The nanobody covers a patch of the Rhizobium meliloti chemotaxis protein CheW formed mainly by β-strands and neighbouring loops, where hydrophobic side chains lie among charged ones.

The target sequence is MTNAAKHLTNGGRELIAFRVGDQEFCVNIMAVREIRGWTPATPMPHAPAYVLGVINLRGAVLPIVDFSARLGMKAAEPTVRHVIIVAQVKSRVVGLLVDAVSDILTVSDRDIQPTPDIASDFERSFARGVLAIEGRMICLVELDSVFPSEEREAA

The starting nanobody sequence is QLQLVESGGGLVQAGGSLRLSCTASGFDILLGWFRQGPGKEREFVASIYRDVDKTYYADSVKGRFTISRDNAKNTLYLQMNSLKSEDTAVYYCATGGFRGGRYSSEESYDYWGKGTRVTVSS

A model of the two together, with the target as the first chain:
């Protein structure tokens, strides 16, 4: 869905909320191809430390990223309760390991507040905004900002 | 291979109740019930997420059917009340990933039981 379609439909935006540690994050459902339970990943040599490895998803090789580690939080200890969010990030598809899906939300653009000025430089780099819903603070993540450019990785 | 086994089907009079169960070796993120009536395509009935109490129902069953789960027993339930003749179908338990953004799409479910038959007499 495009921003124009959002305007034309009186614009509810669907977000998938998920938990990592004590923190709650969300992403636009349009970036999410699927959500599935954790499957152990085959480690890759020379991958960044936040990459747990790869899995075979219906014949395609899918890199699995420890989302906690990528954000500089405590590295995950995956269990069968953990969740992989399969998301489109620029031209690639990656699996994001998170603790759990916590909600599926419909919000308007008016519900999204700016990232607080006191947030860390890194939080400001990936956060598109915040939602304050029912006493919860949920960070809306810009996935294209969380990962390095493909051009740099290929070099 | 993940296996799902439905039970609890049978013959029941209209207005009656029936509780279906589905036992699995494990469930993925999305758990669902589907049904296929005589001469009809298989249709969505209800779904629930494994890890949160978020449920969805087809309009035709809303208010009459209740989906629930017991994660400790790897069991999914469908409580069916106020049954109607149009509820006659084979009921299937299913589990899978959340794909295409749709809890009601068969595409989201990778694993299916063989079904249990429910017949509602008038």
């Amino acid at each position: 869905m495009t921003n124009a379609a959002k305007h034309l439909t009186n614009g509810g935006r669907e977000l998938i909320a998920f938990r990592v540690g004590d923190q709650e994050f969300c992403v636009n459902i349009m970036a999410v191809r699927e959500i599935r339970g954790w499957t152990p990943a085959t480690p890759m040599p020379h991958a960044p430390a936040y990459v747990l490895g790869v899995i075979n998803l219906r014949g395609a090789v899918l890199p699995i990223v420890d989302f906690s580690a990528r954000l500089g939080m405590k590295a995950a200890e995956p269990t069968v309760r953990h969740v992989i969010i399969v998301a489109q990030v620029k031209s690639r598809v990656v699996g994001l390991l998170v603790d759990a899906v916590s909600d599926i939300l419909t919000v308007s653009d008016r519900d999204i507040q700016p990232t607080p000025d006191i947030a860390s430089d890194f939080e400001r780099s990936f956060a598109r905004g915040v939602l304050a819903i029912e006493g919860r603070m949920i960070c809306l993540v810009e996935l294209d900002s969380v990962f390095p450019s493909e051009e740099r990785e290929a070099a | 291979q993940l296996q799902l086994v439905e039970s609890g089907g049978g013959l029941v009079q209209a207005g009656g109740s029936l509780r279906l169960s589905c036992t699995a070796s494990g469930f993925d993120i999305l758990l669902g019930w589907f049904r296929q009536g005589p001469g009809k395509e298989r249709e969505f009935v209800a779904s629930i997420y494994r890890d949160v109490d978020k449920t969805y129902y087809a309009d035709s069953v809303k208010g009459r059917f209740t989906i629930s789960r017991d994660n400790a027993k790897n069991t999914l339930y469908l409580q069916m009340n106020s049954l109607k003749s149009e509820d006659t179908a084979v009921y299937y338990c299913a589990t899978g990933g959340f794909r295409g953004g749709r809890y009601s799409s068969e595409e989201s479910y990778d694993y299916w039981g063989k079904g249990t038959r429910v017949t509602v007499s008038s």

Residues are numbered sequentially along each chain, without an antibody scheme. All structures and binding outcomes here are predicted, not measured. Each design mutates the parent sequence, the best found so far, and only improvements are carried forward.

The first design combines Leu30 to Asp, Val52 to Ile and Arg102 to Tyr, and is probably a far weaker binder than the parent sequence. Only Val52 had a steady contact, with target Ser102. The new complex cannot be modelled reliably, and no single mutation can be blamed.

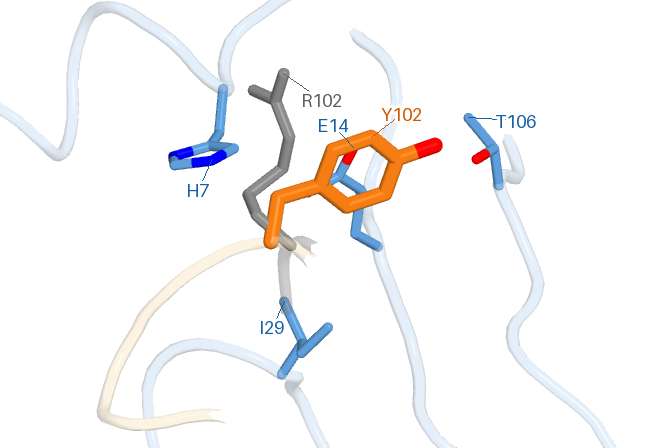
Arg102 to Tyr, with the old binder overlaid on the new pose, shows the old side chain in gray, the new in orange, and target His7, Glu14, Ile29 and Thr106 in blue. Here and below, any dashes link polar atoms that lie close in one sampled model; the description keeps to bonds found in a majority of the models.

For Arg50 to Tyr, the predicted change in binding is a decrease. The arginine hydrogen-bonds to the backbone of target Arg81 despite their like charges. Tyrosine may be unable to replace that bond, although its placement is uncertain.

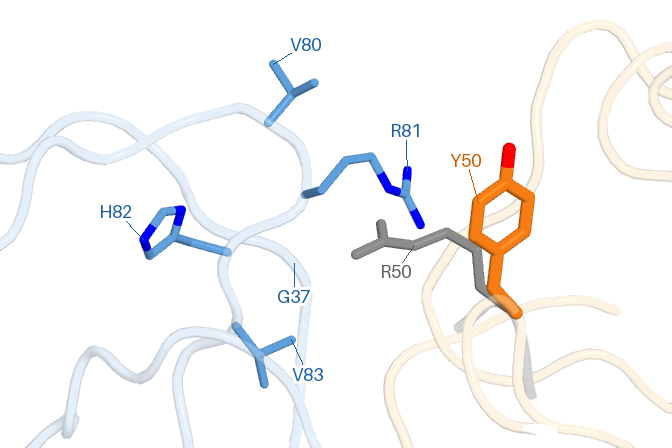
Arg50 to Tyr is shown with target Gly37, Arg81 and Val83.

The verdict on Ile29 to Gln is poorer predicted binding. The binder's isoleucine rests against target Ile35, Arg36 and Val83, a largely nonpolar setting that plausibly disfavors an amide. No dependable pose emerges.

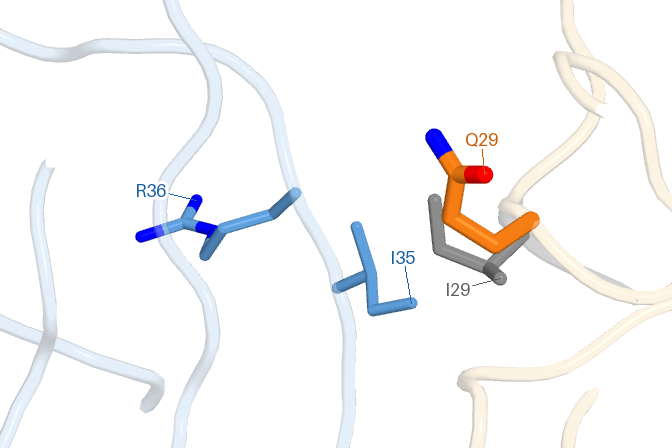
Ile29 to Gln appears beside target Ile35 and Arg36, with the old binder superimposed on the new pose.

Versus the parent sequence, the Asp28 to His variant is probably the weaker binder. Aspartate lies against target Arg36 and hydrogen-bonds to the Gly37 backbone. Histidine, not reliably placed, removes a negative charge that may suit this spot.

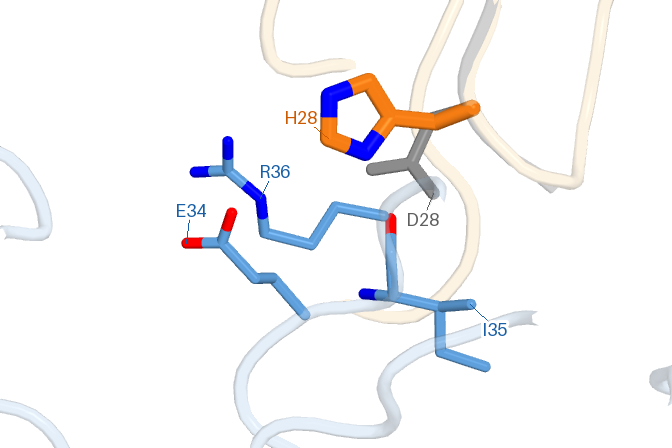
Asp28 to His is drawn with target Glu34, Ile35 and Arg36, the old binder overlaid on the new pose.

Binding is also predicted to decrease with Ile29 to Tyr. The packing against target Ile35, Arg36 and Val83 gives way to an uncertain pose, with either the ring or its hydroxyl a possible cause.

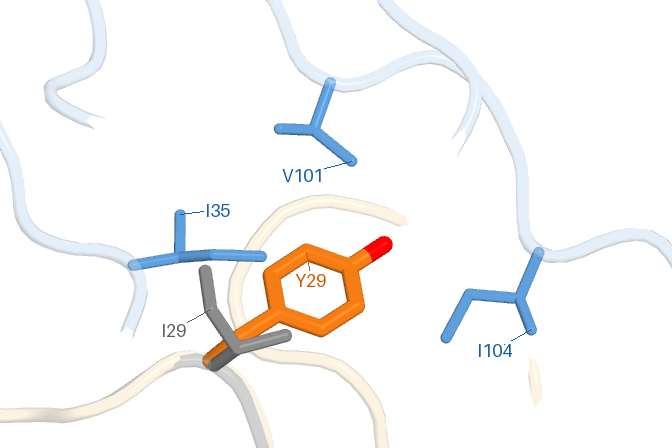
Ile29 to Tyr is shown with target Ile35, Val101 and Ile104, the old binder overlaid on the new pose.

Asp51 to Glu comes out with poorer predicted binding. Aspartate forms a salt bridge with target Arg81. Glutamate keeps the charge, so its extra length may be responsible, but the model is too uncertain to show this.

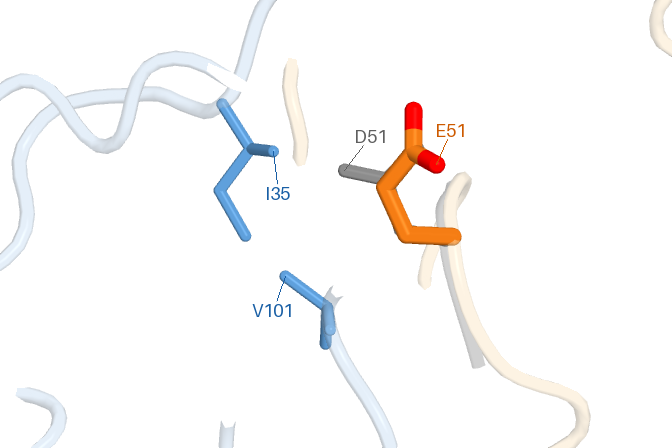
Asp51 to Glu appears with target Ile35 and Val101, the old binder superimposed on the new pose.

Against the parent sequence, the Ile29 to Phe variant is predicted to be a far stronger binder. The ring keeps the contact with target Ile35 and exchanges Arg36 and Val83 for Val101. Binder Val52 gains contacts with target Val101 and Asp103, and binder Lys54 with target Ile104. The site evidently accommodates a ring, suggesting that polarity is what hampers tyrosine and glutamine. Phe29 enters the parent sequence.

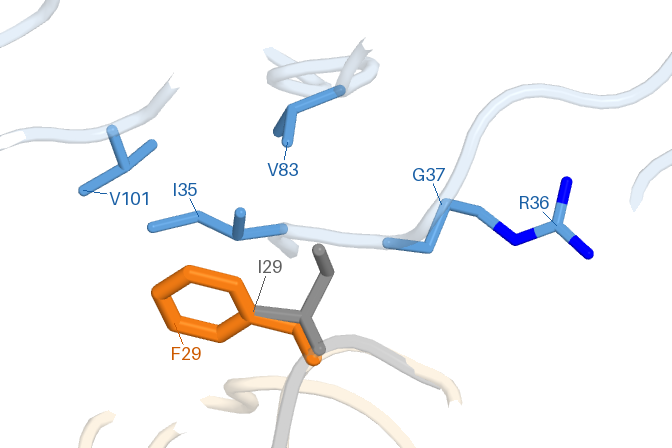
Ile29 to Phe is shown among target Ile35, Arg36, Val83 and Val101.

For Arg50 to Trp, Asp51 to Tyr and Val52 to Ile together, the predicted change is a large decrease in binding. In the parent, these residues respectively bond to the target's Arg81 backbone, graze its Val83 and Val101, and lie against its Val101 and Asp103. The replacements may crowd this loop, but no reliable pose separates their effects.

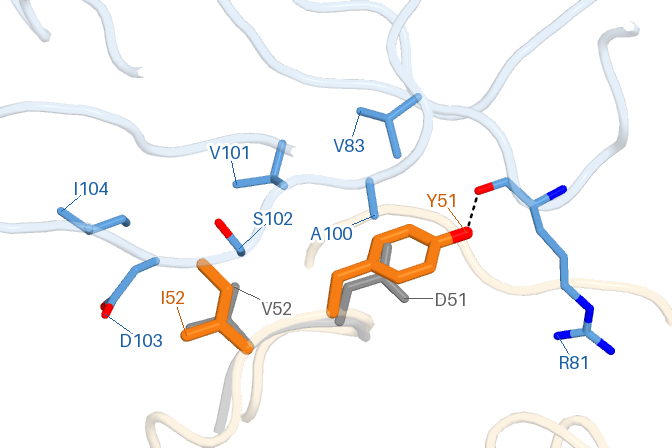
Asp51 to Tyr and Val52 to Ile are drawn with target Arg81, Val83, Val101 and Asp103.

The net result of Phe29 to Ile, Gly97 to Pro and Gly100 to Tyr is slightly improved predicted binding. Binder Ile29 regains its original contacts. Where the glycines only brushed target Ile35 and Arg33, Pro97 now rests against target Arg36, and Tyr100 hydrogen-bonds to target Glu14 while contacting target Glu14, Ile29 and Met30. These additions presumably offset the loss of phenylalanine, though their separate shares are unknown. All three mutations are carried forward.

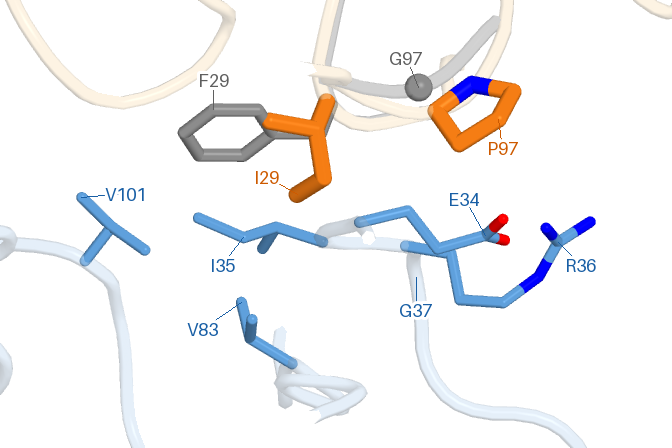
Phe29 to Ile and Gly97 to Pro appear with target Ile35, Arg36, Val83 and Val101.

Compared with this new parent, the variant carrying Asp51 to Tyr, Tyr100 to Gly and Ser105 to Pro is predicted to bind far more weakly. It removes the side chains that engage target Arg81 and Glu14, whereas binder Ser105 had no steady contact. Either loss could matter, and the pose is unresolved.

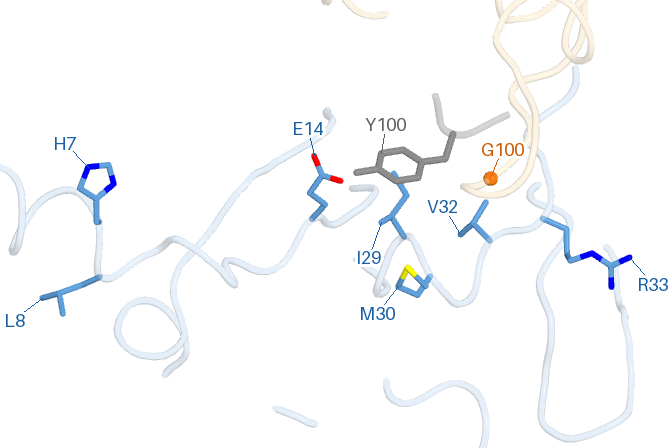
Tyr100 to Gly is shown with target Glu14, Ile29, Met30 and Arg33.

With Val52 to His, computed binding decreases. Valine's packing along target Val101, Ser102 and Asp103 is replaced by a hydrogen bond to Asp103. Binder Tyr100 gains contact with target His7, but binder Arg50 loses its bond to target Arg81 and binder Phe98 leaves target Ile29, apparently an unfavorable exchange.

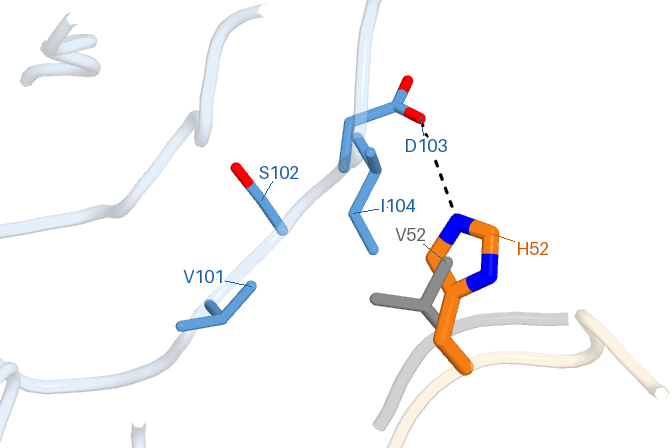
Val52 to His is drawn beside target Val101 through Ile104.

Tyr103 to Thr leaves predicted binding essentially unaffected. Neither side chain touches the target steadily, and a new contact between binder Asn71 and target Arg81 brings no evident benefit. The parent keeps Tyr103.

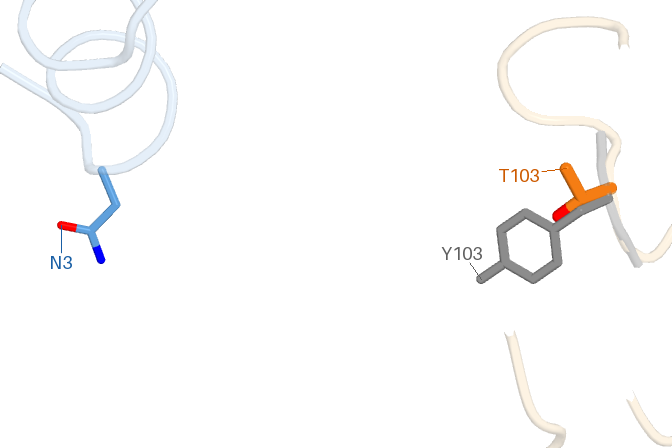
Tyr103 to Thr appears with target Asn3.

The Pro97 to Asp variant is expected to be a much weaker binder than its parent. Proline lies against target Arg36, and although aspartate might seem a natural partner for arginine, no trustworthy pose results. Proline's packing or rigidity may matter more than charge.

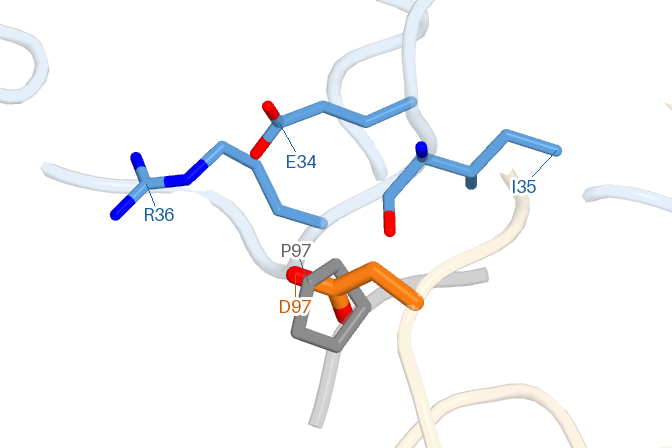
Pro97 to Asp is shown with target Glu34, Ile35 and Arg36.

For Asp28 to Ser, the prediction is a decrease in binding. Serine only skims target Arg36 and Gly37, without aspartate's hydrogen bond, and binder Phe98 loses contact with target Ile29. The shorter, neutral side chain seems insufficient here.

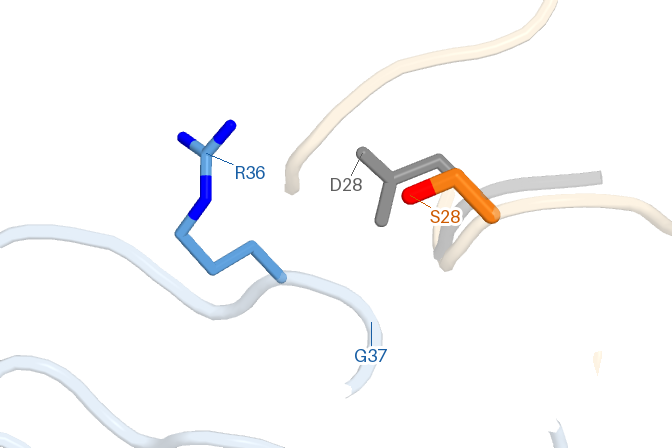
Asp28 to Ser is drawn with target Arg36 and Gly37.

Taken together, Ile29 to Lys, Arg50 to Pro and Val52 to Asn give far poorer predicted binding. A charge replaces the hydrophobe beside target Ile35 and Val83, the arginine bonded to target Arg81 disappears, and an amide replaces the valine beside target Val101. Each could contribute, but the complex is not confidently modelled.

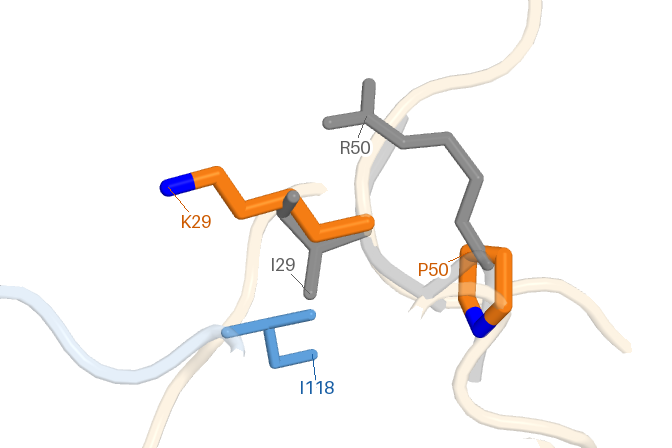
Ile29 to Lys and Arg50 to Pro appear with target Ile118, the old binder overlaid on the new pose.

Versus the parent sequence, the Asp28 to Tyr variant is predicted to be much the weaker binder. Tyrosine merely grazes target Arg36 and lacks the bond to Gly37. Binder Asp110 also loses its salt bridge to target Arg36, while binder Val52 and Arg99 lose packing against target Asp103 and Glu34, respectively. The bulky ring may disturb the wider interface.

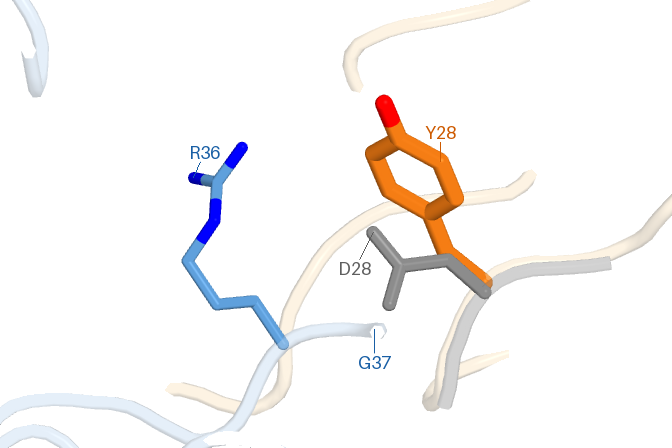
Asp28 to Tyr is shown beside target Arg36 and Gly37.

For Val52 to Tyr, the predicted change in binding is negligible, and valine stays. Tyrosine gives up target Val101 and Ser102 but both contacts and hydrogen-bonds to Asp103. Binder Phe98 trades target Ile29 for Ile104, and binder Asn71 and Tyr100 reach target Arg81 and Thr2. Unlike histidine, tyrosine preserves the hydrogen bond from binder Arg50, which may explain its tolerance.

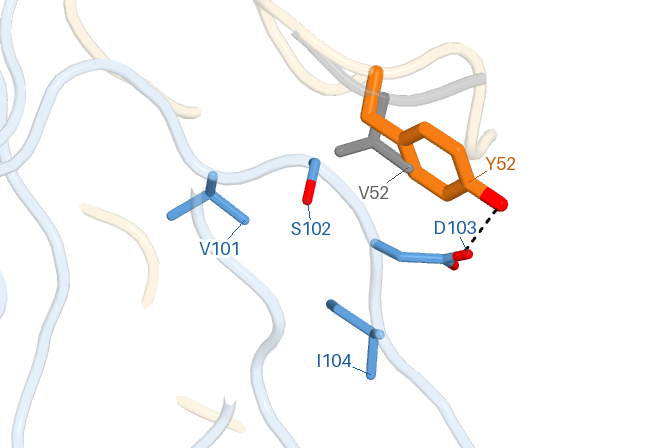
Val52 to Tyr is drawn with target Val101 through Ile104.

The verdict on Tyr49 to Phe is improved predicted binding, and the mutation is kept. Both rings lie against target Ile104, and binder Val52 loses its contact with target Asp103, so the contacts do not explain the gain. Removing a hydroxyl near a hydrophobic side chain may lower the cost of shedding water.

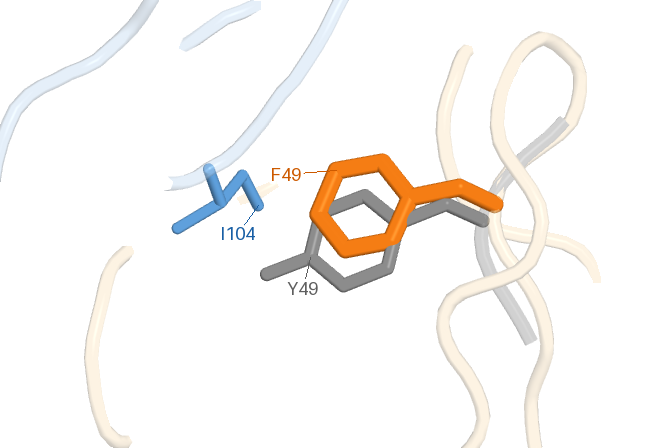
Tyr49 to Phe appears beside target Ile104.

This design is the best overall. It differs from the start by Tyr49 to Phe, Gly97 to Pro and Gly100 to Tyr, and is predicted to bind far better, with a confidently modelled interface.

Its sequence is QLQLVESGGGLVQAGGSLRLSCTASGFDILLGWFRQGPGKEREFVASIFRDVDKTYYADSVKGRFTISRDNAKNTLYLQMNSLKSEDTAVYYCATGPFRYGRYSSEESYDYWGKGTRVTVSS

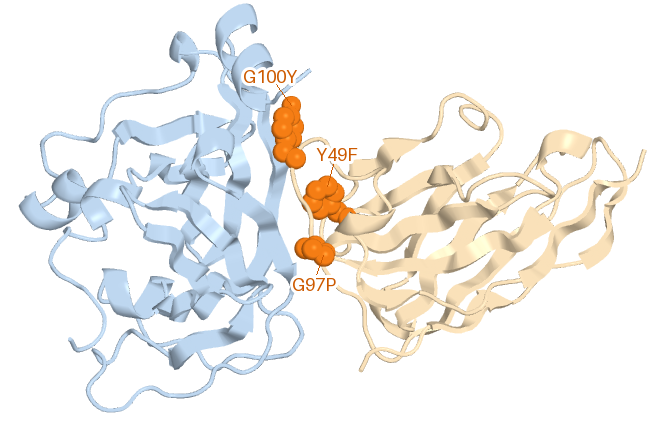
The whole final complex shows the target in pale blue and the binder in pale orange, with side chains that differ from the start as orange spheres.

The predictions favor a binder with a nonpolar centre: isoleucine or, in the one direct comparison, preferably phenylalanine at position 29 against target Ile35, and phenylalanine at 49 against target Ile104. Binder Phe98, never varied, adds packing and a backbone hydrogen bond to target Ile35. Around this centre they favor Asp28 at the target's Gly37 backbone, Arg50 and Asp51 at its Arg81, and valine or tyrosine at 52 beside its Val101 to Asp103 stretch. Binder Pro97 against target Arg36 and binder Tyr100 against target Glu14 and Ile29 are favored in combination, with the unvaried Arg99 between them forming a salt bridge to target Glu34. The predictions argue against polar side chains at binder position 29, histidine at 52, aspartate at 97 and every tested replacement of Asp28, Arg50 or Asp51, even the conservative Asp51 to Glu.